# Redesigning an antibody Fv against a SAM domain-containing protein

The target is a SAM domain-containing protein from Mesangiospermae: MIGQKFSKPQSEDTYYSRTRSMLQQLGLQKYEKNFKKGLLTDQTLPLLTDSALRDVKIPPGPRLLILDQIKRDPELVQAK

The starting Fv, with heavy chain (HC) and light chain (LC) each numbered sequentially: VH: QVQLVQSGAEVKKPGASVKVSCKASGYTFTDHYIHWVRQAPGQGLEWMGWIYPKIGVTNYAQKFQGRVTMTRDTSISTAYMELSRLRSDDTAVYYCARNLDHKSILYLRTLAYWGQGTLVTVSS VL: DIQMTQSPSSLSASVGDRVTITCRASQSISSGLNWYQQKPGKAPKLLIYAASSLQSGVPSRFSGSGSGTDFTLTISSLQPEDFATYYCQQSFSAPATFGQGTKVEIK

Co-folded model of the target and the binder:
């Protein structure tokens, strides 16, 4: 059984599920590590700013794509 | 309604470049991605890349990286695809396409509207 | 890149037949699968998106099913205008990739 119901620690991947999907769709999957390094989780998506993305060393073009997608897609930023 | 009208057929020699235009109407041009897809005679569909007209950022298929340039002019709602250093195997119909009318990121590569295609023939 | 493999490459069928075309992804794409129809000299036309959602204006005889790696396009009762080539395409991740196509011909 590979579920998260036995004593194994919870995977960090559960905190980045929506972020990973967004980055894959935008062709920006190589920046997932930048989000993890800066602890920019799914819960922080509605709070993201250009300066936050810059601080984790994401280039300007990708930053604009990410911020625009968050603005236009309210389902992406919804907490579950 | 949504319409994508492409520039006419072109005949080119190997080593030349071609620039195909795709004029959009019936929607807000800056709200959606424009994809470019080609089809060699008798062959299947091959995705080349996309441009997001709002900010001009592009994503190219690795095969075309270094030879393709996608641009747009938002004042005339027109996207462009330029392919350089043409070879005979670049002979194909080139299509522009727009994503589905949906704000969800899941549909960015769902190609709901297509231009009529532009035949580019590369021969010596 | 995610490889998309269609089966069969071609088939012959009669008007009224039930036609089934399959598409297999080289890795899971969840429900990120589209189907297109293309007639000679024409641009592709979106039929099905998100594996099973029917695009507006597409006849209800077309349906899609599947998730993960295995997907099916079904035409419940083939009509004369359905003789065309059909392509699947994954929309799960960049780069978008297409199957090689399935040509549906008159028997």
């Amino acid at each position: 059984m590979i579920g998260q119901k036995f004593s194994k620690p919870q995977s960090e991947d559960t905190y980045y599920s929506r972020t990973r999907s967004m980055l894959q769709q935008l062709g920006l999957q190589k920046y997932e590590k930048n989000f993890k390094k800066g602890l920019l989780t799914d819960q922080t998506l509605p709070l993201l700013t250009d300066s936050a993305l810059r601080d984790v060393k994401i280039p300007p073009g990708p930053r604009l794509l990410i911020l625009d997608q968050i603005k236009r897609d309210p389902e992406l930023v919804q907490a579950k | 309604q949504v319409q994508l009208v492409q520039s006419g057929a072109e005949v080119k020699k190997p080593g030349a470049s071609v620039k195909v235009s795709c004029k959009a109407s019936g929607y807000t041009f800056t709200d959606h991605y424009i994809h470019w897809v080609r089809q060699a005679p008798g062959q299947g569909l091959e995705w080349m890349g996309w441009i997001y007209p709002k900010i001009g950022v592009t994503n190219y298929a690795q095969k075309f990286q270094g030879r393709v340039t996608m641009t747009r002019d938002t004042s005339i709602s027109t996207a462009y695809m330029e392919l350089s250093r043409l070879r005979s195997d670049d002979t194909a119909v080139y299509y522009c396409a727009r994503n589905l009318d949906h704000k969800s990121i899941l549909y960015l590569r769902t190609l709901a509207y297509w231009g009529q295609g532009t035949l580019v023939t590369v021969s010596s | 890149d995610i490889q998309m493999t269609q089966s069969p490459s071609s088939l012959s069928a009669s008007v009224g037949d039930r036609v089934t075309i399959t598409c297999r992804a080289s890795q899971s794409i969840s429900s990120g699968l589209n189907w297109y129809q293309q007639k000679p000299g024409k641009a592709p036309k979106l039929l099905i998106y998100a594996a099973s959602s029917l695009q507006s204006g597409v006849p209800s005889r077309f349906s899609g099913s599947g998730s993960g790696t295995d997907f099916t396009l079904t035409i419940s009762s083939l009509q004369p205008e359905d003789f065309a080539t059909y392509y699947c395409q994954q929309s799960f991740s960049a780069p978008a990739t297409f199957g090689q196509g399935t040509k549906v011909e008159i028997k």

All structures and binding effects described here are computed predictions, not measurements.

## HC V57->I and HC I105->V

HC V57, in CDR-H2, rests on the target's G61 and L65. HC I105, in CDR-H3, lies against the target's M22, Q25, L26 and Q69, and its backbone hydrogen-bonds to D73. I'd call these swaps a predicted winner for binding, and this candidate becomes the parent sequence.

HC I57 keeps the same partners with an extra methyl. HC V105 gives up target M22 and D73, while HC L106 settles against Q25. Both positions stay branched and hydrophobic, so I suspect a finer fit, though I can't credit either swap alone.

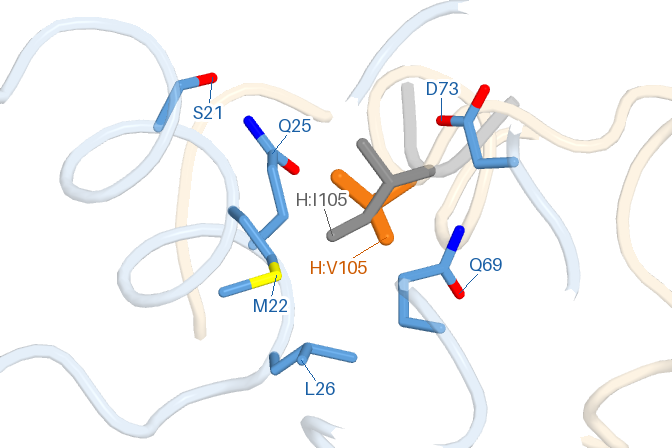
HC I105->V near target M22, Q25, L26, Q69 and D73, with the old side chain gray, the new one orange and target residues blue. These views use one predicted model apiece and draw its polar contacts as dashes; the text counts only contacts that most of the models share.

## HC Y33->A and LC F92->Y

HC Y33, in CDR-H1, only grazes target L26, L65, Q69 and R72. LC F92, in CDR-L3, makes a backbone hydrogen bond to target Q25. Against the target, this candidate is predicted to perform far worse than the parent sequence.

No reliable pose emerges, so there are no new contacts to read. Removing the HC ring may hollow out the binding surface, although the added LC hydroxyl could also be responsible.

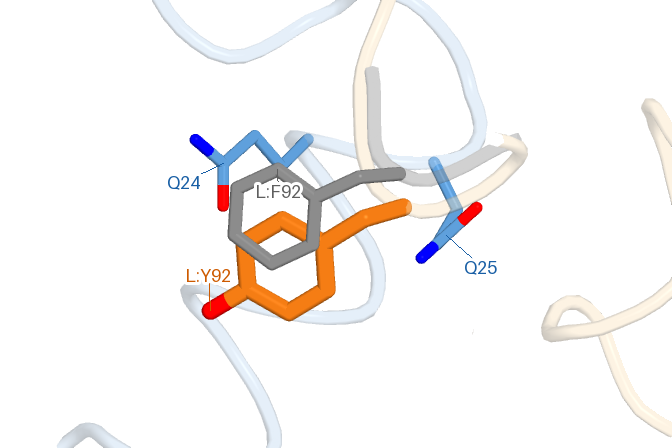
LC F92->Y beside target Q24 and Q25.

## HC L106->V and LC F92->L

Both residues meet target Q25, HC L106 by packing and LC F92 through its backbone. The way I see it, the pair is a predicted gain for binding, and we carry it forward.

LC L92 keeps the hydrogen bond, HC V106 draws back from Q25, and HC K103 picks up target D73. A backbone bond needs no aromatic ring, and less bulk around Q25 may let the loops seat more comfortably.

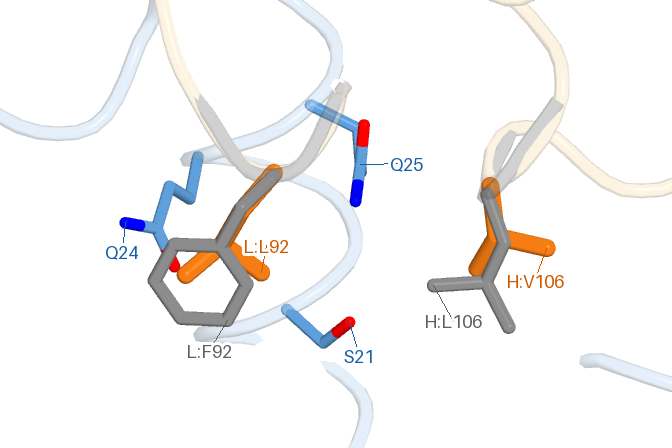
LC F92->L and HC L106->V around target S21, Q24 and Q25.

## HC R109->E and LC L92->T

HC R109, in CDR-H3, leans on target Q25 and hydrogen-bonds to both its side chain and its backbone. LC L92 has its backbone bond to the same glutamine. Per the model, binding moves downward relative to the parent sequence.

Both new residues only brush Q25. HC K103 loses target Q69 and D73, and new contacts, including a salt bridge from HC D101 to target R72, apparently don't compensate. Glutamate is shorter than arginine and cannot donate hydrogen bonds, so it may bring a charge here without a useful partner.

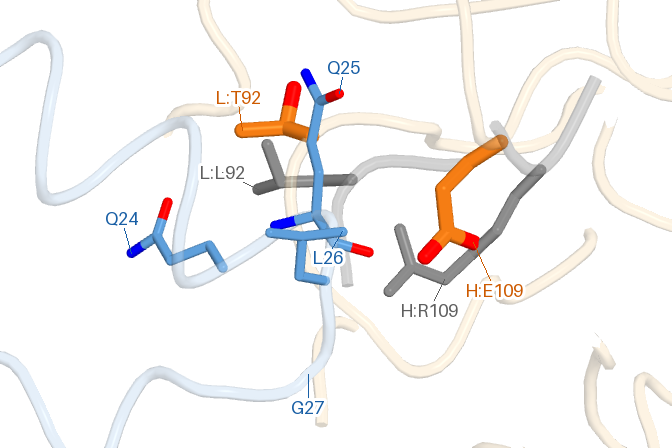
HC R109->E and LC L92->T beside target Q24, Q25, L26 and G27.

## HC V105->N and HC V106->T

HC V105 sits against target Q25, L26 and Q69, while HC V106 just skims Q25. The predicted effect on affinity is strongly detrimental.

HC N105 loses target L26, HC T106 stays peripheral, and HC K103 again lets go of Q69 and D73. Both swaps add polarity with little change in size. My inference is that this stretch of CDR-H3, probably position 105 especially, needs a nonpolar surface to offer the target.

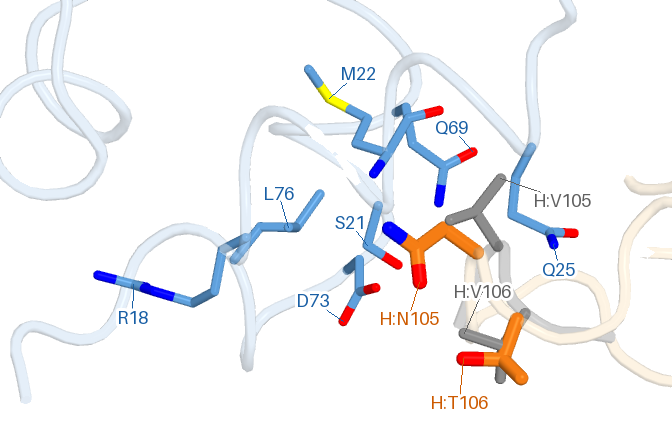
HC V105->N and HC V106->T with target residues including M22, Q25, Q69 and D73.

## HC N59->I and HC V106->G

HC N59, in CDR-H2, lightly contacts target L26 and G27, and HC V106 lightly contacts Q25. Looking at this pair, the predicted call is reduced binding.

HC I59 reaches toward target L28 but remains marginal. HC V105 and LC S91 gain backbone bonds, while HC K103 loses target Q69 and D73. Glycine may loosen CDR-H3, with the isoleucine burying too little to pay for it.

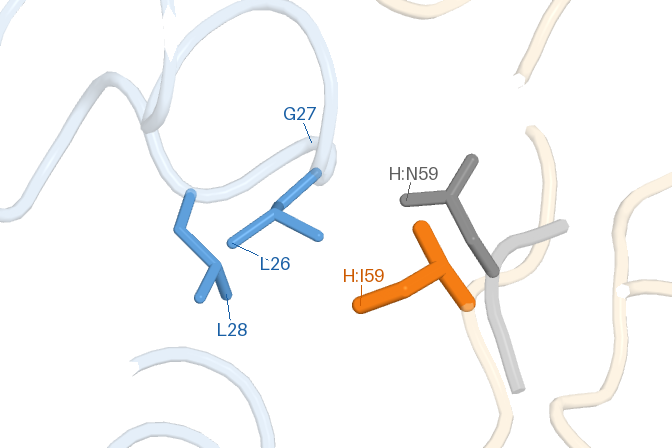
HC N59->I near target L26, G27 and L28.

## HC I57->L and HC H102->N

HC I57 covers target G61, P62 and L65, and HC H102, in CDR-H3, sits at the fringe of target R72. I'd call this candidate a loser for predicted binding.

HC L57 no longer reaches P62 and HC K103 loses target D73, although HC N102 closes on R72. Leucine's different branching may suit this helix less well, but the contact changes are mixed and don't settle the cause.

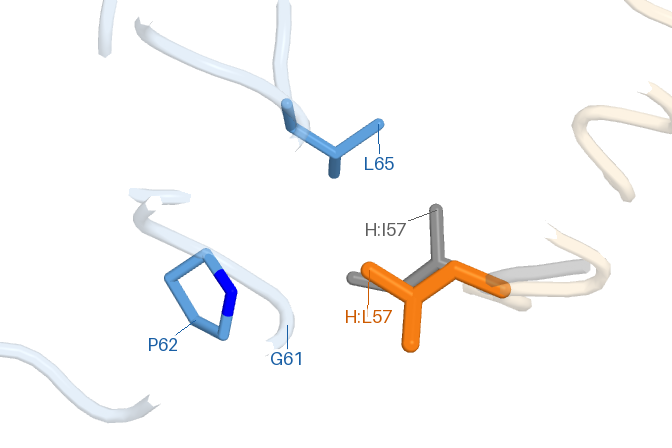
HC I57->L against target G61, P62 and L65.

## HC K103->Y and HC L108->Y

In CDR-H3, HC K103 touches target D73 and bonds to Q69 through its backbone, while HC L108 rests on target L26. The double-tyrosine candidate is expected to perform much worse than the parent sequence.

The complex can't be modelled with confidence. The rings may crowd the loop, and losing a lysine near the target's acidic D73 and E75 could add to the cost.

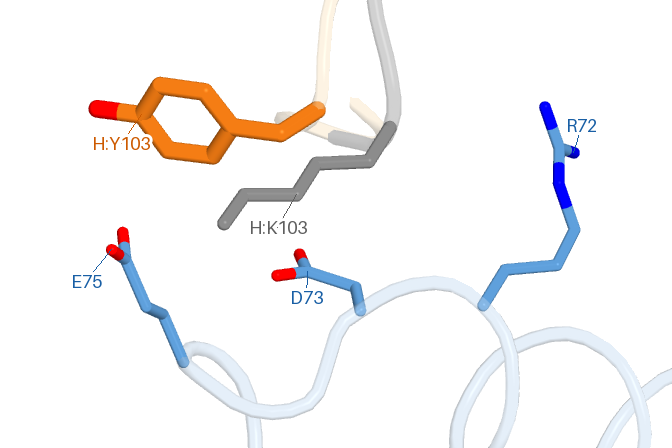
HC K103->Y, overlaid on the parent's pose, near target R72, D73 and E75.

## HC R109->L and LC L92->T

The parent still has HC R109 hydrogen-bonded to and lying against target Q25, with the LC L92 backbone also bonded to it. As I read the prediction, these swaps are a gain for binding, and they enter the parent sequence.

HC L109 keeps the packing without the hydrogen bonds, and LC T92 only grazes the site. CDR-H3 trades target Q69 and D73 contacts for P74, E75 and a salt bridge from HC D101 to R72. The earlier HC R109->E candidate differs only at position 109, so leucine is favored over glutamate there. It probably covers Q25 without the cost of desolvating a charge. The threonine's own contribution remains unknown.

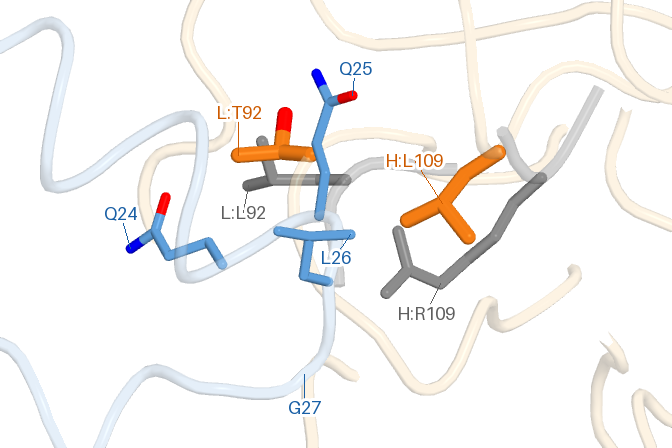
HC R109->L and LC L92->T beside target Q24, Q25, L26 and G27.

## HC I57->F and HC V106->L

In the current parent, HC I57 lies across target G61, L64 and L65, and HC V106 meets R72. Modelled binding moves neither up nor down to any clear degree, so the parent sequence stays.

HC F57 exchanges target L64 for P62, and HC L106 sits loosely by S21 and Q25. HC V105 regains target M22 and Q25, but the HC D101 salt bridge goes. This looks like an even trade.

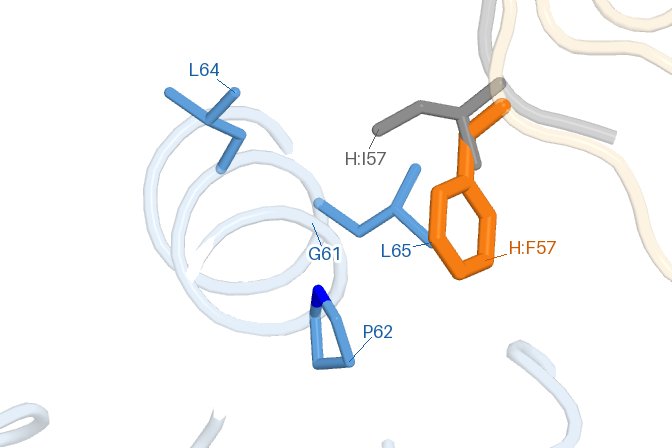
HC I57->F against target G61, P62, L64 and L65.

## HC I55->L and HC V106->L

HC I55, in CDR-H2, rests on target L64, and HC V106 on R72. The expected effect on affinity is beneficial, and this candidate becomes the parent sequence.

HC L55 spans target L64 and L65, though HC Y52 yields its own L65 contact. HC V105 engages target M22, Q25 and Q69, while HC L106 is peripheral and the HC D101 salt bridge is lost. Since HC V106->L brought no net gain alongside HC I57->F, I lean toward position 55 as the cause. Leucine branches farther from the backbone, which may help it cover both target leucines.

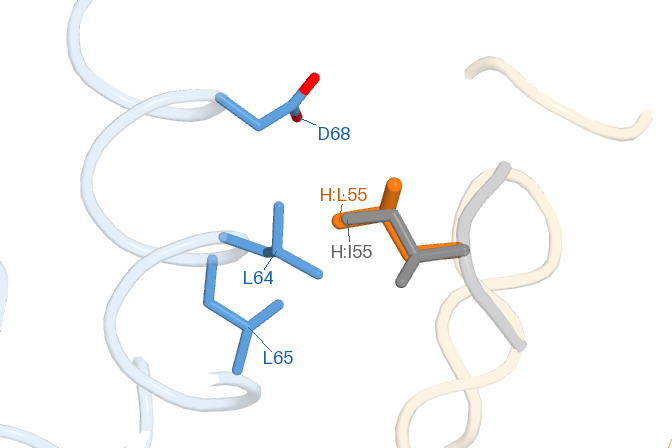
HC I55->L against target L64, L65 and D68.

## HC N59->S and HC L109->Y

HC N59 skims target L26 and G27, and HC L109 lies against Q25. The predicted call on this candidate is sharply reduced binding.

HC Y109 keeps Q25 and adds a hydrogen bond to its backbone, while HC S59 has no consistent contact. LC T92 loses its bond to target Q25, and LC S93 its bond to Q29. The larger ring may be nudging CDR-L3 out of place.

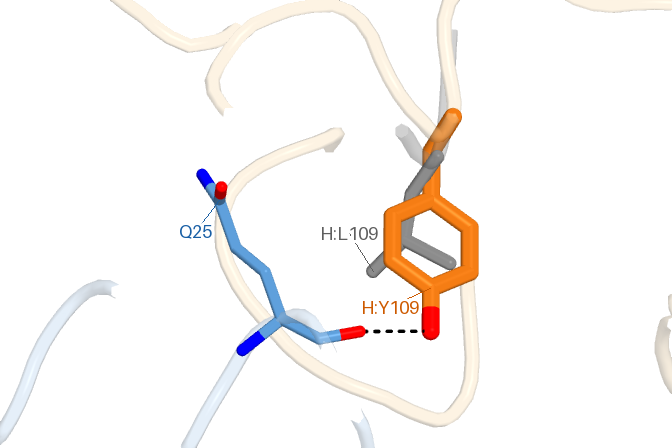
HC L109->Y beside target Q25.

## HC L55->I and HC L109->F

HC L55 covers target L64 and L65, and HC L109 covers Q25. I'd call this pair a heavy loser for predicted binding.

HC I55 falls back to L64 alone. HC F109 still meets Q25, but the backbone bonds from LC T92 to target Q25 and from HC V105 to D73 disappear. Both aromatics tried at 109 coincide with losing that LC bond, which suggests crowding, though reverting position 55 probably costs something too.

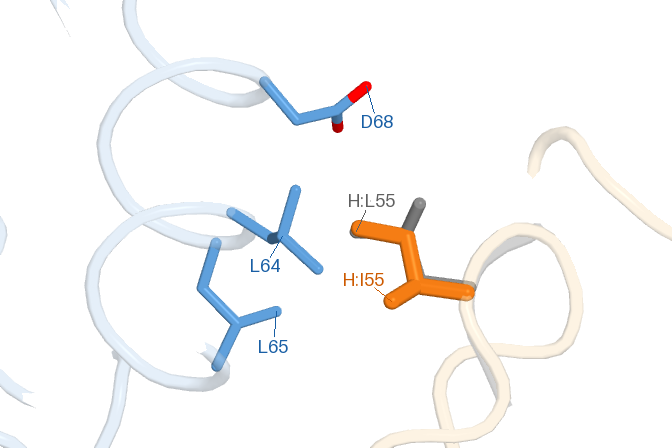
HC L55->I against target L64, L65 and D68.

## HC Y33->G and HC K54->Y

HC Y33 lightly touches target L26, L65, Q69 and R72. HC K54, in CDR-H2, lies against target D68 and forms a salt bridge with it. This candidate performs far worse than the parent sequence in the prediction.

It yields no trustworthy pose. Tyrosine cannot replace the lysine's charge, and this is the second such result after stripping the HC Y33 ring. I suspect that ring supports the site, although it is never changed alone.

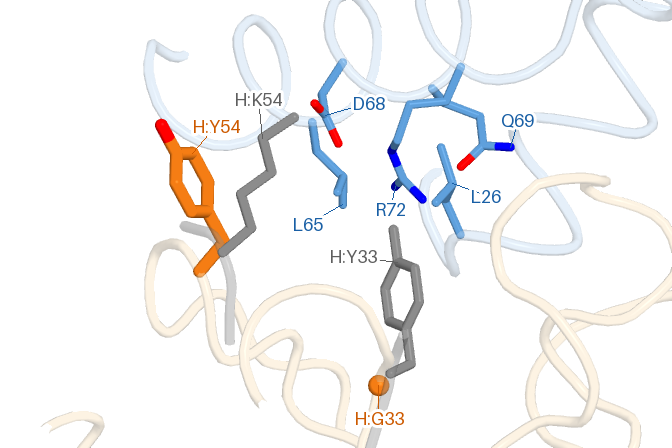
HC Y33->G and HC K54->Y near target L26, L65, D68, Q69 and R72.

## LC T92->D and LC S93->I

In CDR-L3, LC T92 now bonds to target Q25 through its backbone, while LC S93 touches Q24 and hydrogen-bonds to Q29. The way I see it, this is a predicted loss for binding.

LC D92 loses the bond and only brushes Q24 and Q25. LC I93 keeps Q24 but has no hydroxyl for Q29. This polar edge seems to reward well-placed hydrogen bonds over added charge or hydrophobic bulk.

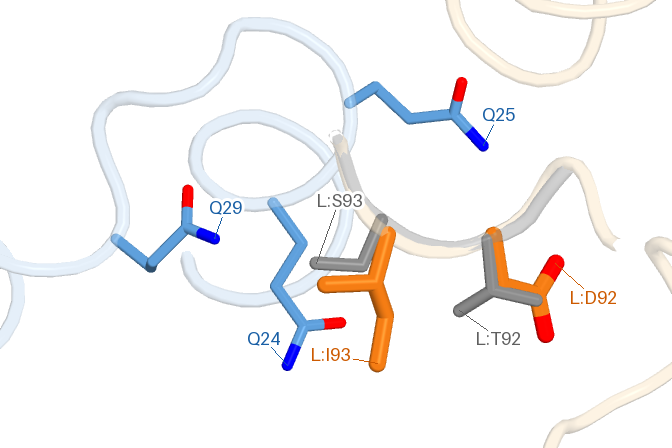
LC S93->I and LC T92->D beside target Q24, Q25 and Q29.

## HC Y52->D and HC I57->V

HC Y52, in CDR-H2, rests against target D68 and hydrogen-bonds to it. HC I57 spans target G61, L64 and L65. Per the model, binding moves steeply downward.

HC D52 gains a salt bridge to target R72 but puts its negative charge close to D68, and HC V57 retains only L65. Repulsion and thinner hydrophobic cover probably outweigh the new ion pair.

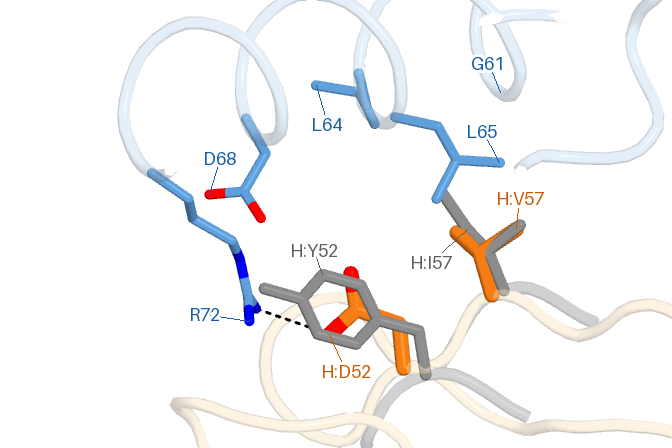
HC Y52->D and HC I57->V with target G61, L64, L65, D68 and R72.

## HC L108->F and LC S93->T

HC L108 now only grazes target Q25 and L26, while LC S93 contacts Q24 and bonds to Q29. The computed effect on affinity is detrimental.

HC F108 presses more closely on Q25 and L26, but HC L55 loses target L65. LC T93 loses the Q29 bond despite keeping a hydroxyl. Its methyl may spoil the geometry, or the new HC ring may shift the whole fit.

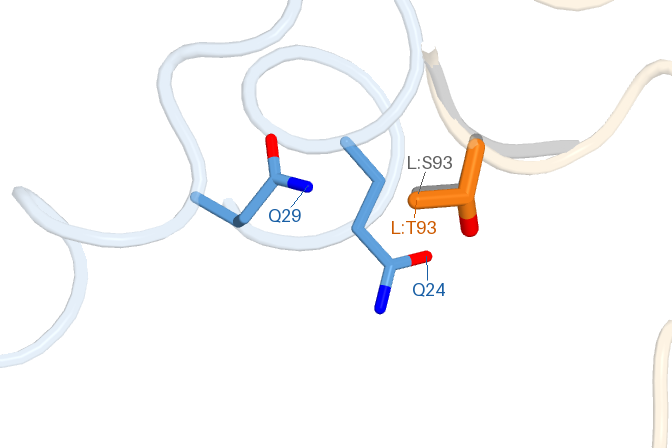
LC S93->T beside target Q24 and Q29.

## HC Y52->N and HC L55->V

HC Y52 touches and hydrogen-bonds to target D68, and HC L55 covers L64 and L65. My call from the prediction is that these swaps reduce binding.

HC N52 bonds to both D68 and target R72 and touches L65. However, HC V55 hardly reaches L65, and HC V105 loses target M22, Q25 and Q69. The added hydrogen bonds apparently don't repay the lost packing.

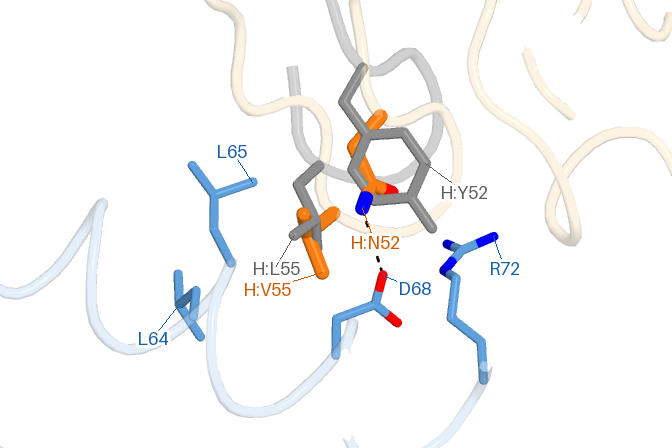
HC Y52->N and HC L55->V with target L64, L65, D68 and R72.

## The resulting design

The best design is the candidate that introduces HC I55->L and HC V106->L: VH: QVQLVQSGAEVKKPGASVKVSCKASGYTFTDHYIHWVRQAPGQGLEWMGWIYPKLGITNYAQKFQGRVTMTRDTSISTAYMELSRLRSDDTAVYYCARNLDHKSVLYLLTLAYWGQGTLVTVSS VL: DIQMTQSPSSLSASVGDRVTITCRASQSISSGLNWYQQKPGKAPKLLIYAASSLQSGVPSRFSGSGSGTDFTLTISSLQPEDFATYYCQQSTSAPATFGQGTKVEIK

Relative to the start, it carries HC I55->L, V57->I, I105->V and R109->L, plus LC F92->T, with HC 106 back at leucine. It is predicted to bind far better than the starting Fv, and its interface is modelled with confidence.

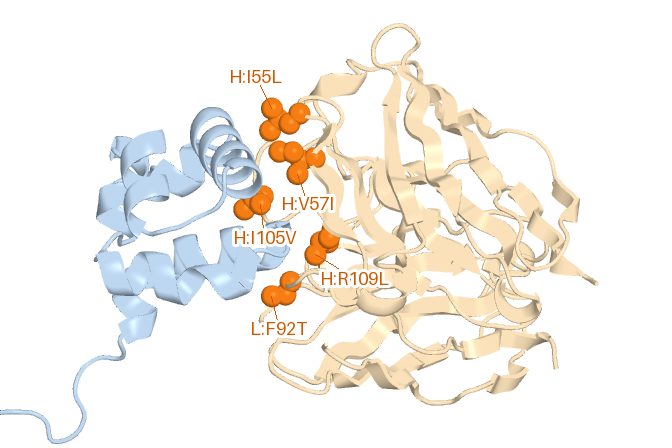
The whole final complex, with the target pale blue, the binder pale orange and side chains that differ from the start as orange spheres.

## What this target wants from a binder

The predictions favor hydrophobic cover over the target's L26, G61, L64 and L65, supplied by HC W50, L55 and I57. Beside that patch, they favor a hydrogen-bond donor and a positive charge for target D68, as HC Y52 and K54 provide.

Around target M22, Q25 and Q69, modest aliphatic side chains such as HC V105 and L109 do best. Backbone hydrogen bonds run from HC D31, K103 and V105 to target R72, Q69 and D73, respectively. At the polar edge formed by target Q24, Q25 and Q29, the models favor small CDR-L3 residues, with LC S91, T92 and A94 bonding through the backbone and LC S93 keeping its bond to Q29.

Since every candidate changes two residues, most of the warnings are inferences. The predictions argue against acidic residues facing target D68 or Q25, aromatics at HC 103, 108 or 109, polar replacements at HC 105 and 106, shortening HC 55 or 57, and removing the HC Y33 ring.